# Substitutions in a minibinder against a RidA family protein

The target is a RidA family protein from a Bacillota bacterium.

Target sequence: MKKRFDLPGATSLPANVAHGVTTKAARLFFCSGQVALDEEGNVVGAGNAEIQTRQVMENIAALLKQAGCTFADVTKVTMFLTDIRDLPTVIKVRNEYLRDTFVAATAVEVKGLVHPDLKVEIEIIACSD

Starting binder sequence: MEELFRKIDRIMREAVDQPERLEEFAREGSRLFREELKRGGMSEEEYRDLKEDFEIFAWWLRVRMKYNGRDLREVERILKQ

Computed backbone of the complex, before any changes:
């Protein structure tokens, strides 16, 4: 299905991150960036990157399911953090959902997200048959 | 196991703010992982989680060493034991 590509002699990456991912997809699913907001627009886990990332990944899981996809179909993950020091925690939680697969990944620190108490936003691209 | 990650998380955060102590952080973190491994009695899932946490820790320290222009050789020795 999807294939991982790594640069020859390249810098080590965490096991579930590839330098590149290719696939022959019949269908693409683009997930809007997910943040830790509940149905009423309140921040879940304010100030807590672990709790927020878990909520974000649950939101993505629900959207993938609705699209007929699983995390195995994800090819690209982009993460936006308000504090880069949270990145290891965000990766750890994300990896609980990506444990048995690999993705191309980007992480950046940003000045802020839509609500000042949000610490993480994650978007994905999935590709399925 | 969660107590271990909280300690490791603190080390990784301090590594951003105190780059002159990266070798010390590598030694401290590596010791904590070895002690947890020596306790034994882990399920296969717990062992996998421990390995994944170490991979994140090791990757983070390597990145911090590079970003701060410091020689990776001592940190690599510490992490590979």
């Amino acid at each position: 299905m999807k294939k991982r590509f790594d640069l020859p002699g390249a810098t080590s990456l965490p096991a579930n991150v590839a330098h590149g991912v290719t696939t022959k997809a019949a269908r693409l699913f683009f997930c809007s960036g997910q943040v830790a907001l509940d149905e009423e627009g309140n921040v879940v886990g304010a100030g807590n990157a672990e709790i927020q990332t878990r909520q974000v990944m649950e939101n993505i899981a629900a959207l993938l399911k609705q699209a007929g996809c699983t995390f195995a179909d994800v090819t690209k993950v982009t993460m936006f953090l308000t504090d880069i020091r949270d990145l290891p925690t965000v990766i750890k939680v994300r990896n609980e959902y990506l444990r048995d697969t690999f993705v191309a990944a980007t992480a950046v620190e940003v000045k802020g997200l839509v609500h000042p108490d949000l610490k993480v936003e994650i978007e994905i691209i999935a590709c399925s048959d | 196991m969660e107590e271990l990650f909280r300690k490791i998380d603190r080390i990784m955060r301090e590594a951003v703010d105190q780059p002159e102590r990266l070798e010390e952080f590598a030694r401290e973190g590596s010791r904590l992982f070895r002690e947890e491994l020596k306790r034994g009695g882990m399920s296969e899932e717990e062992y996998r989680d421990l390995k994944e946490d170490f991979e994140i820790f090791a990757w983070w320290l390597r990145v911090r060493m590079k970003y701060n222009g410091r020689d990776l050789r001592e940190v690599e020795r510490i992490l590979k034991q």

All structures here are predicted, and every binding outcome is computed from them rather than measured.

## 1. E36V+R62K

Binder residues E36 (helix 2) and R62 (helix 3) have no steady target contact. Judged against the starting binder, E36V+R62K confers improved predicted binding and becomes the running best. Neither new residue engages the target steadily, so contacts do not explain the gain.

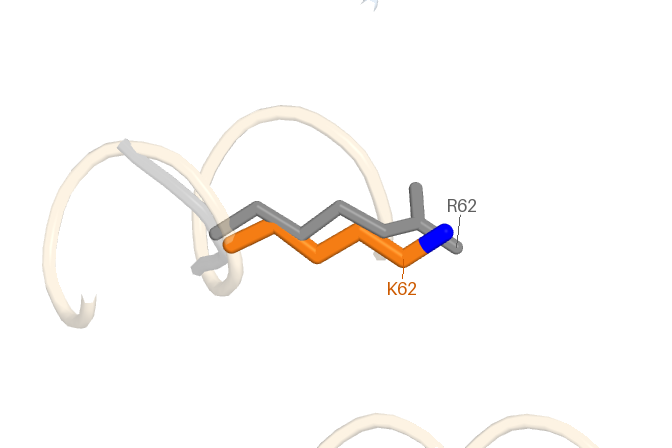
R62K, with no target residue near enough to draw; close-ups show old side chains in gray, new ones in orange and target residues in blue. Throughout, dashed lines are the polar contacts of just the one model drawn; some don't hold up in repeat predictions, and the text doesn't count them.

## 2. F5Y+D17E+D49S+E52D

In helix 1, F5 packs against target K92 and D17 forms a salt bridge with target R85. In helix 3, D49 grazes target R99 and E52 pairs with it. F5Y+D17E+D49S+E52D amounts to a predicted loss for binding and is dropped. The new residues keep much the same contacts, although the shorter D52 no longer packs against R99. No single cause stands out.

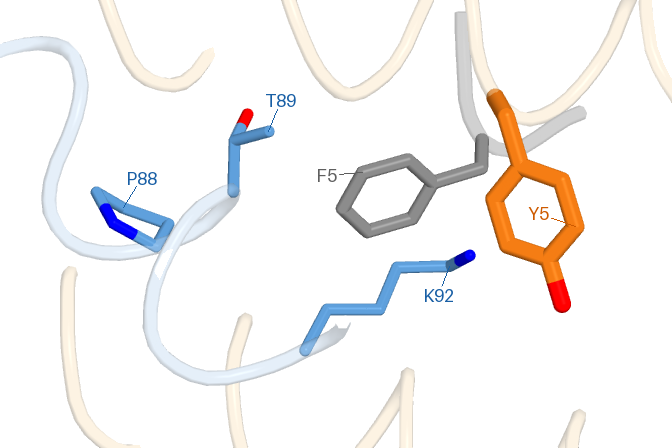
F5Y beside target P88, T89 and K92.

## 3. W60I+K66L

In helix 3, W60 covers target I84, L87 and P88, and K66 hydrogen-bonds to target T11. With W60I+K66L, the complex is predicted to form less readily, so the running best stands. I60 reaches only P88, and L66 touches T11 without a hydrogen bond. Either the smaller nonpolar surface or the missing bond may be responsible.

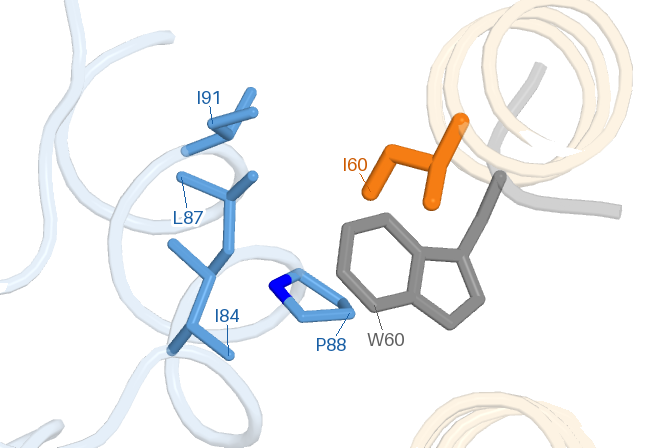
W60I with target I84, L87, P88 and I91.

## 4. F5W+E44P+Y47E+W60F

F5 rests on target K92 and W60 on target I84, L87 and P88, while E44 and Y47 in helix 3 lack steady contacts. Computationally, the binder carrying F5W+E44P+Y47E+W60F binds favorably compared with the running best and replaces it. W5 keeps K92, reaches P88 and hydrogen-bonds to target T89. F60 retains only P88, and P44 and E47 stay off the target. The larger ring and hydrogen-bond donor of W5 plausibly help, though no substitution is isolated.

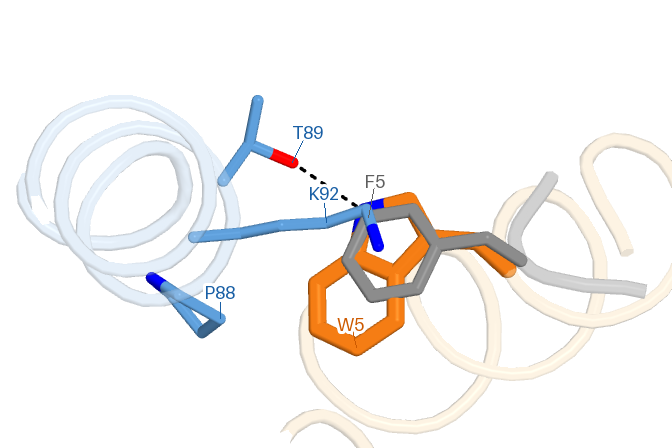
F5W among target P88, T89 and K92.

## 5. D9H+E52L

D9 in helix 1 hydrogen-bonds to target T89, and E52 forms a salt bridge with target R99. D9H+E52L is expected to weaken the complex greatly and is set aside. H9 keeps the hydrogen bond, L52 merely packs against R99, and binder K66 loses its bond to target T11. Removing acidic groups near the target's basic side chains may be costly, although binder E45 gains a salt bridge to R99.

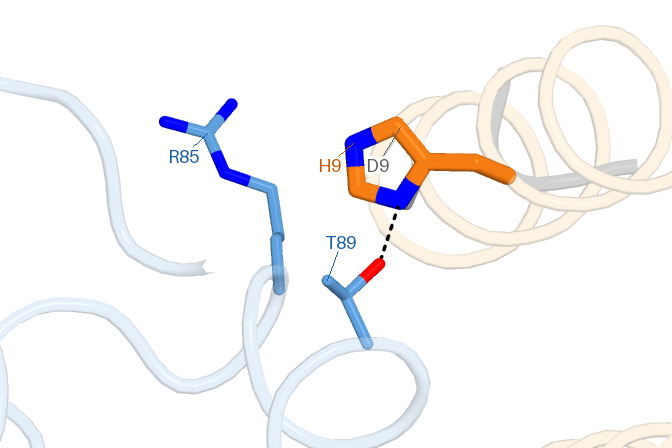
D9H near target R85 and T89.

## 6. M12N+E52D+M65A

M12 in helix 1 lies against target P88, E52 pairs with target R99, and M65 in helix 3 has no steady contact. Relative to the running best, M12N+E52D+M65A improves predicted binding and is carried forward. N12 still touches P88, while D52 and A65 make no steady contact. Binder R48 gains a hydrogen bond to the R99 backbone and a salt bridge to target D100, which may compensate. The E52 salt bridge and the K66 hydrogen bond disappear here too, so their loss alone is unlikely to explain design 5.

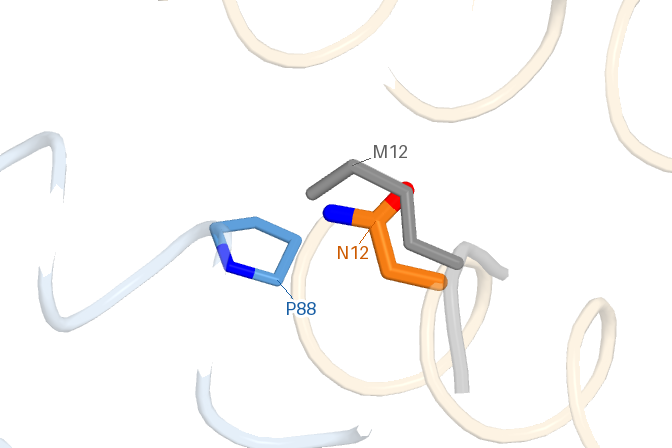
M12N next to target P88.

## 7. D17Q+D49E+E55K

D17 and D49 form salt bridges with target R85 and R99, respectively, and E55 in helix 3 brushes target A15. D17Q+D49E+E55K is a predicted setback for binding and is not kept. Q17 only packs against R85, the longer E49 switches to target K92, and K55 has no steady contact. A less negative binder probably suits this basic surface less well.

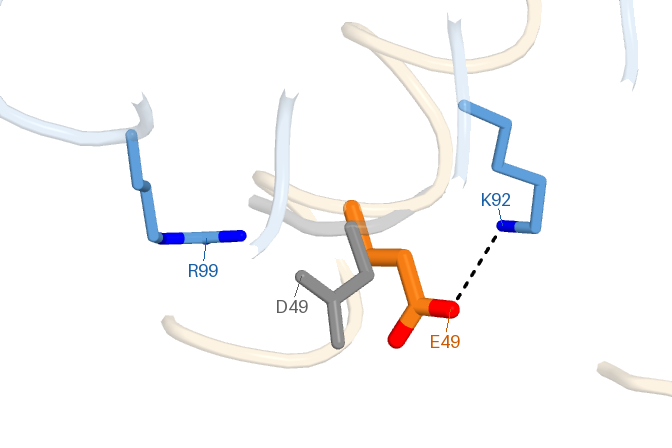
D49E with target K92 and R99.

## 8. I56D+W59L

In helix 3, I56 packs against target P88, I91 and K92, and W59 against target L13, P14, L87 and I91. If the binder undergoes I56D+W59L, the complex is predicted to form far less readily, and the running best stays. The prediction gives no reliable placement, so new contacts cannot be assigned. Putting a charge against a nonpolar patch while shrinking its aromatic neighbor probably disrupts the interface core.

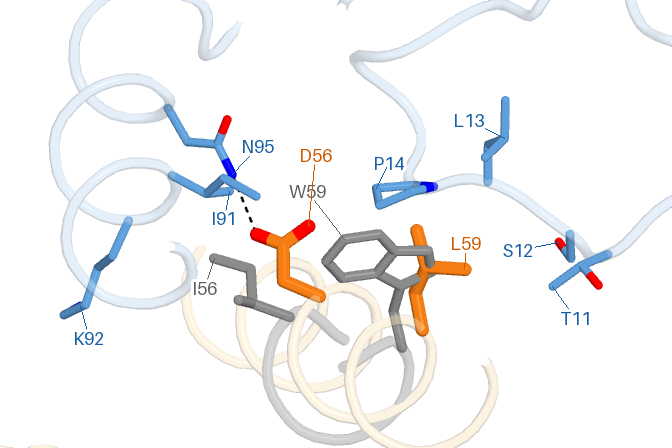
W59L+I56D with target T11, S12, L13, P14, I91, K92 and N95.

## 9. N12R+D17T+D49N

N12 touches target P88, while D17 and D49 pair with target R85 and R99. The binder carrying N12R+D17T+D49N compares very unfavorably with the running best in predicted binding and is discarded. Its position on the target is too uncertain to read contacts from. All three substitutions make the binder more positive, which likely works against an arginine-bearing site.

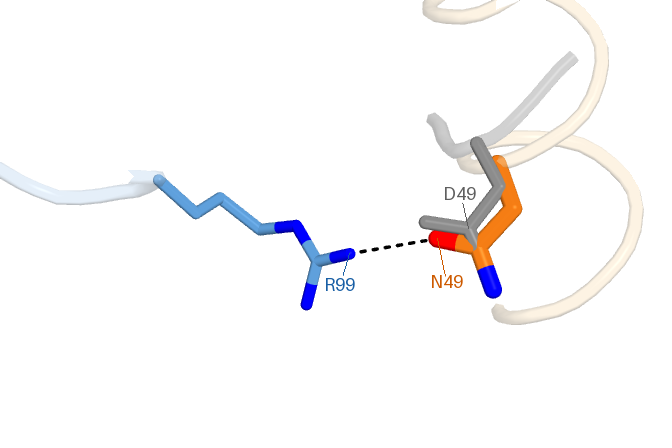
D49N and target R99.

## 10. D53K+K62H

D53 in helix 3 forms a salt bridge with target K92, and K62 now hydrogen-bonds to target S12. D53K+K62H is expected to weaken the complex, leaving the running best in place. K53 packs against K92 without the salt bridge, and H62 touches target T11 instead of bonding to S12. Setting lysine against lysine is a likely penalty.

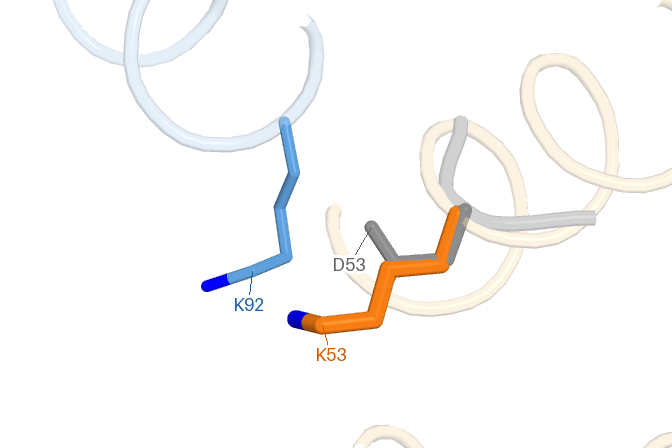
D53K beside target K92.

## 11. E45Q+R48K+D53N

In helix 3, E45 grazes target R99, R48 bonds to the R99 backbone and target D100, and D53 pairs with target K92. Judged against the running best, E45Q+R48K+D53N confers diminished predicted binding and is dropped. Q45 packs against R99, but K48 makes only marginal contact, and neutral N53 cannot form a salt bridge. Binder W5 also loses target P88 and T89. Lysine may be unable to reproduce the several bonds of arginine's guanidinium group, though the other losses could matter as much.

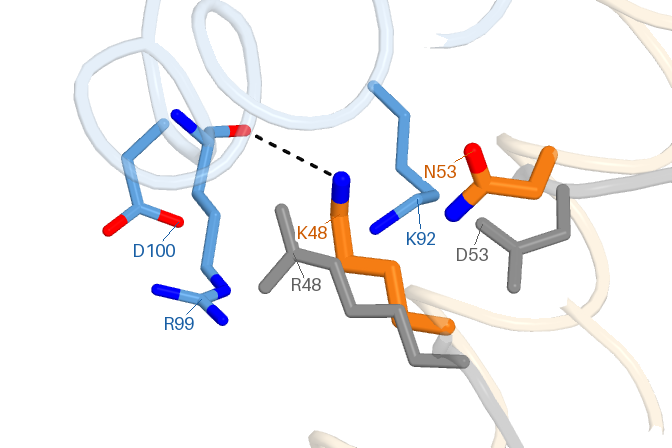
R48K+D53N with target K92, R99 and D100.

## 12. W5M+I56V

W5 spans target P88, T89 and K92, and I56 contacts target P88, I91 and K92. W5M+I56V represents a large predicted loss for binding and is not retained. M5 keeps only K92, V56 no longer reaches K92, and binder D53 loses its salt bridge to that lysine. Both replacements are nonpolar but smaller, which suggests that size and shape matter here as well as hydrophobicity.

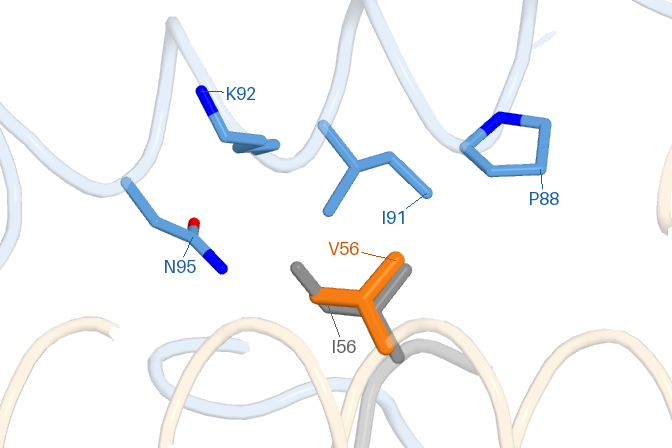
I56V with target P88, I91, K92 and N95.

## 13. D49N+W59Y

D49 pairs with target R99, and W59 spans target L13, P14, L87 and I91. With D49N+W59Y, the complex is predicted to form much less readily, so the running best holds. N49 keeps a hydrogen bond to R99 without the charge pairing. Y59 retains the loop residues L13 and P14 but loses the helical L87 and I91. Tyrosine may be too small to bridge loop and helix, but D49N, also present in design 9, could share the responsibility.

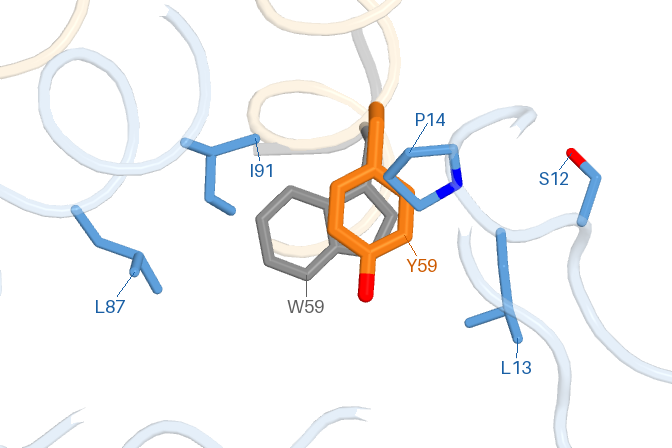
W59Y with target S12, L13, P14, L87 and I91.

## 14. W5F+D53M

W5 packs against target P88, T89 and K92 and hydrogen-bonds to T89, while D53 pairs with K92. Computationally, the binder carrying W5F+D53M binds less favorably than the running best and is set aside. F5 touches target E50, T89 and K92 but loses P88 and the hydrogen bond. M53 only packs against K92. Losing either polar interaction could account for the decline.

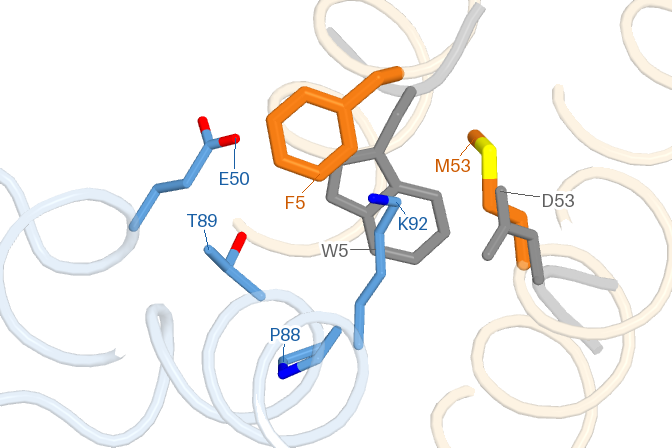
W5F+D53M with target E50, P88, T89 and K92.

## 15. F60W+Y67K

F60 now rests on target L87 and P88, and Y67 in helix 3 has no steady contact. F60W+Y67K is expected to strengthen the complex and becomes the running best. W60 extends to target I84, K67 stays off the target, and binder K62 loses its bond to target S12. Wider nonpolar coverage may help, but an indirect effect of Y67K cannot be excluded.

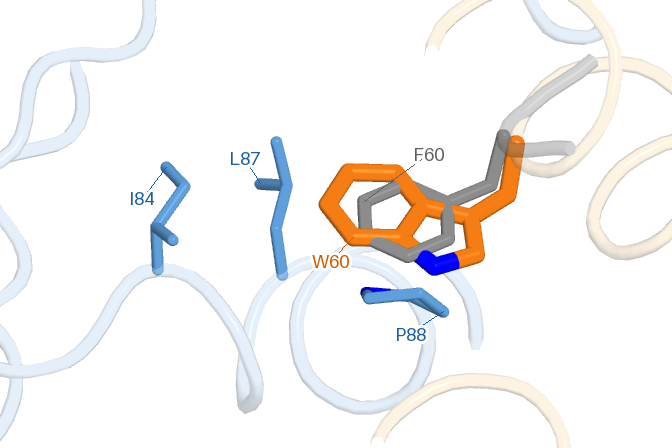
F60W against target I84, L87 and P88.

## 16. E55Q+W60F

E55 brushes target A15, and W60 covers target I84, L87 and P88. Judged against the running best, E55Q+W60F confers essentially no change in predicted binding and is not adopted. Q55 remains marginal. F60 gives up I84, but binder V16 picks it up and K62 regains its bond to target S12. These shifts may offset the smaller ring, and they caution against crediting W60 alone for design 15.

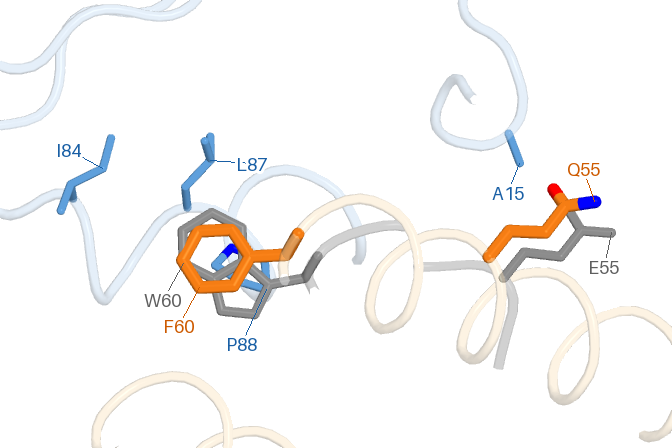
W60F+E55Q with target A15, I84, L87 and P88.

## The best design

Design 15 is the best overall, with a confidently modelled interface and far better predicted binding than the start. It carries F5W+M12N+E36V+E44P+Y47E+E52D+R62K+M65A+Y67K.

Final binder sequence: MEELWRKIDRINREAVDQPERLEEFAREGSRLFREVLKRGGMSPEEERDLKDDFEIFAWWLKVRAKKNGRDLREVERILKQ

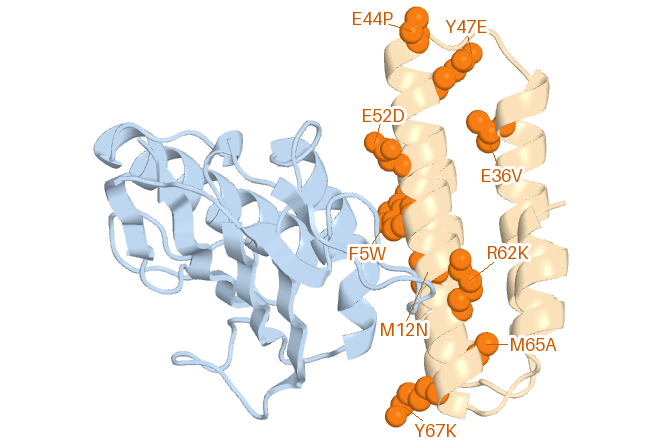
The final complex, with the target in pale blue, the binder in pale orange and side chains that differ from the start as orange spheres.

## What the target wants from a binder

Because substitutions were made in groups, preferences at single positions are inferences. The predictions favor large nonpolar side chains over target L13, P14, I84, L87, P88 and I91: isoleucine at binder position 56, tryptophan at 59, and tryptophan or phenylalanine at 60. They also favor tryptophan at 5, which packs against target P88 and K92 and, like binder D9, hydrogen-bonds to target T89.

Around this core, the predictions favor complementary charges. Binder D17, D49 and D53 face target R85, R99 and K92, respectively, while binder R13 and R48 pair with target D86 and D100. Binder position 12 tolerates asparagine, and position 52 needs no salt bridge. The changes to avoid are shrinking binder residues 5, 56 or 59, placing a charge in the nonpolar core, and neutralizing or reversing the aspartates that face the target's basic residues.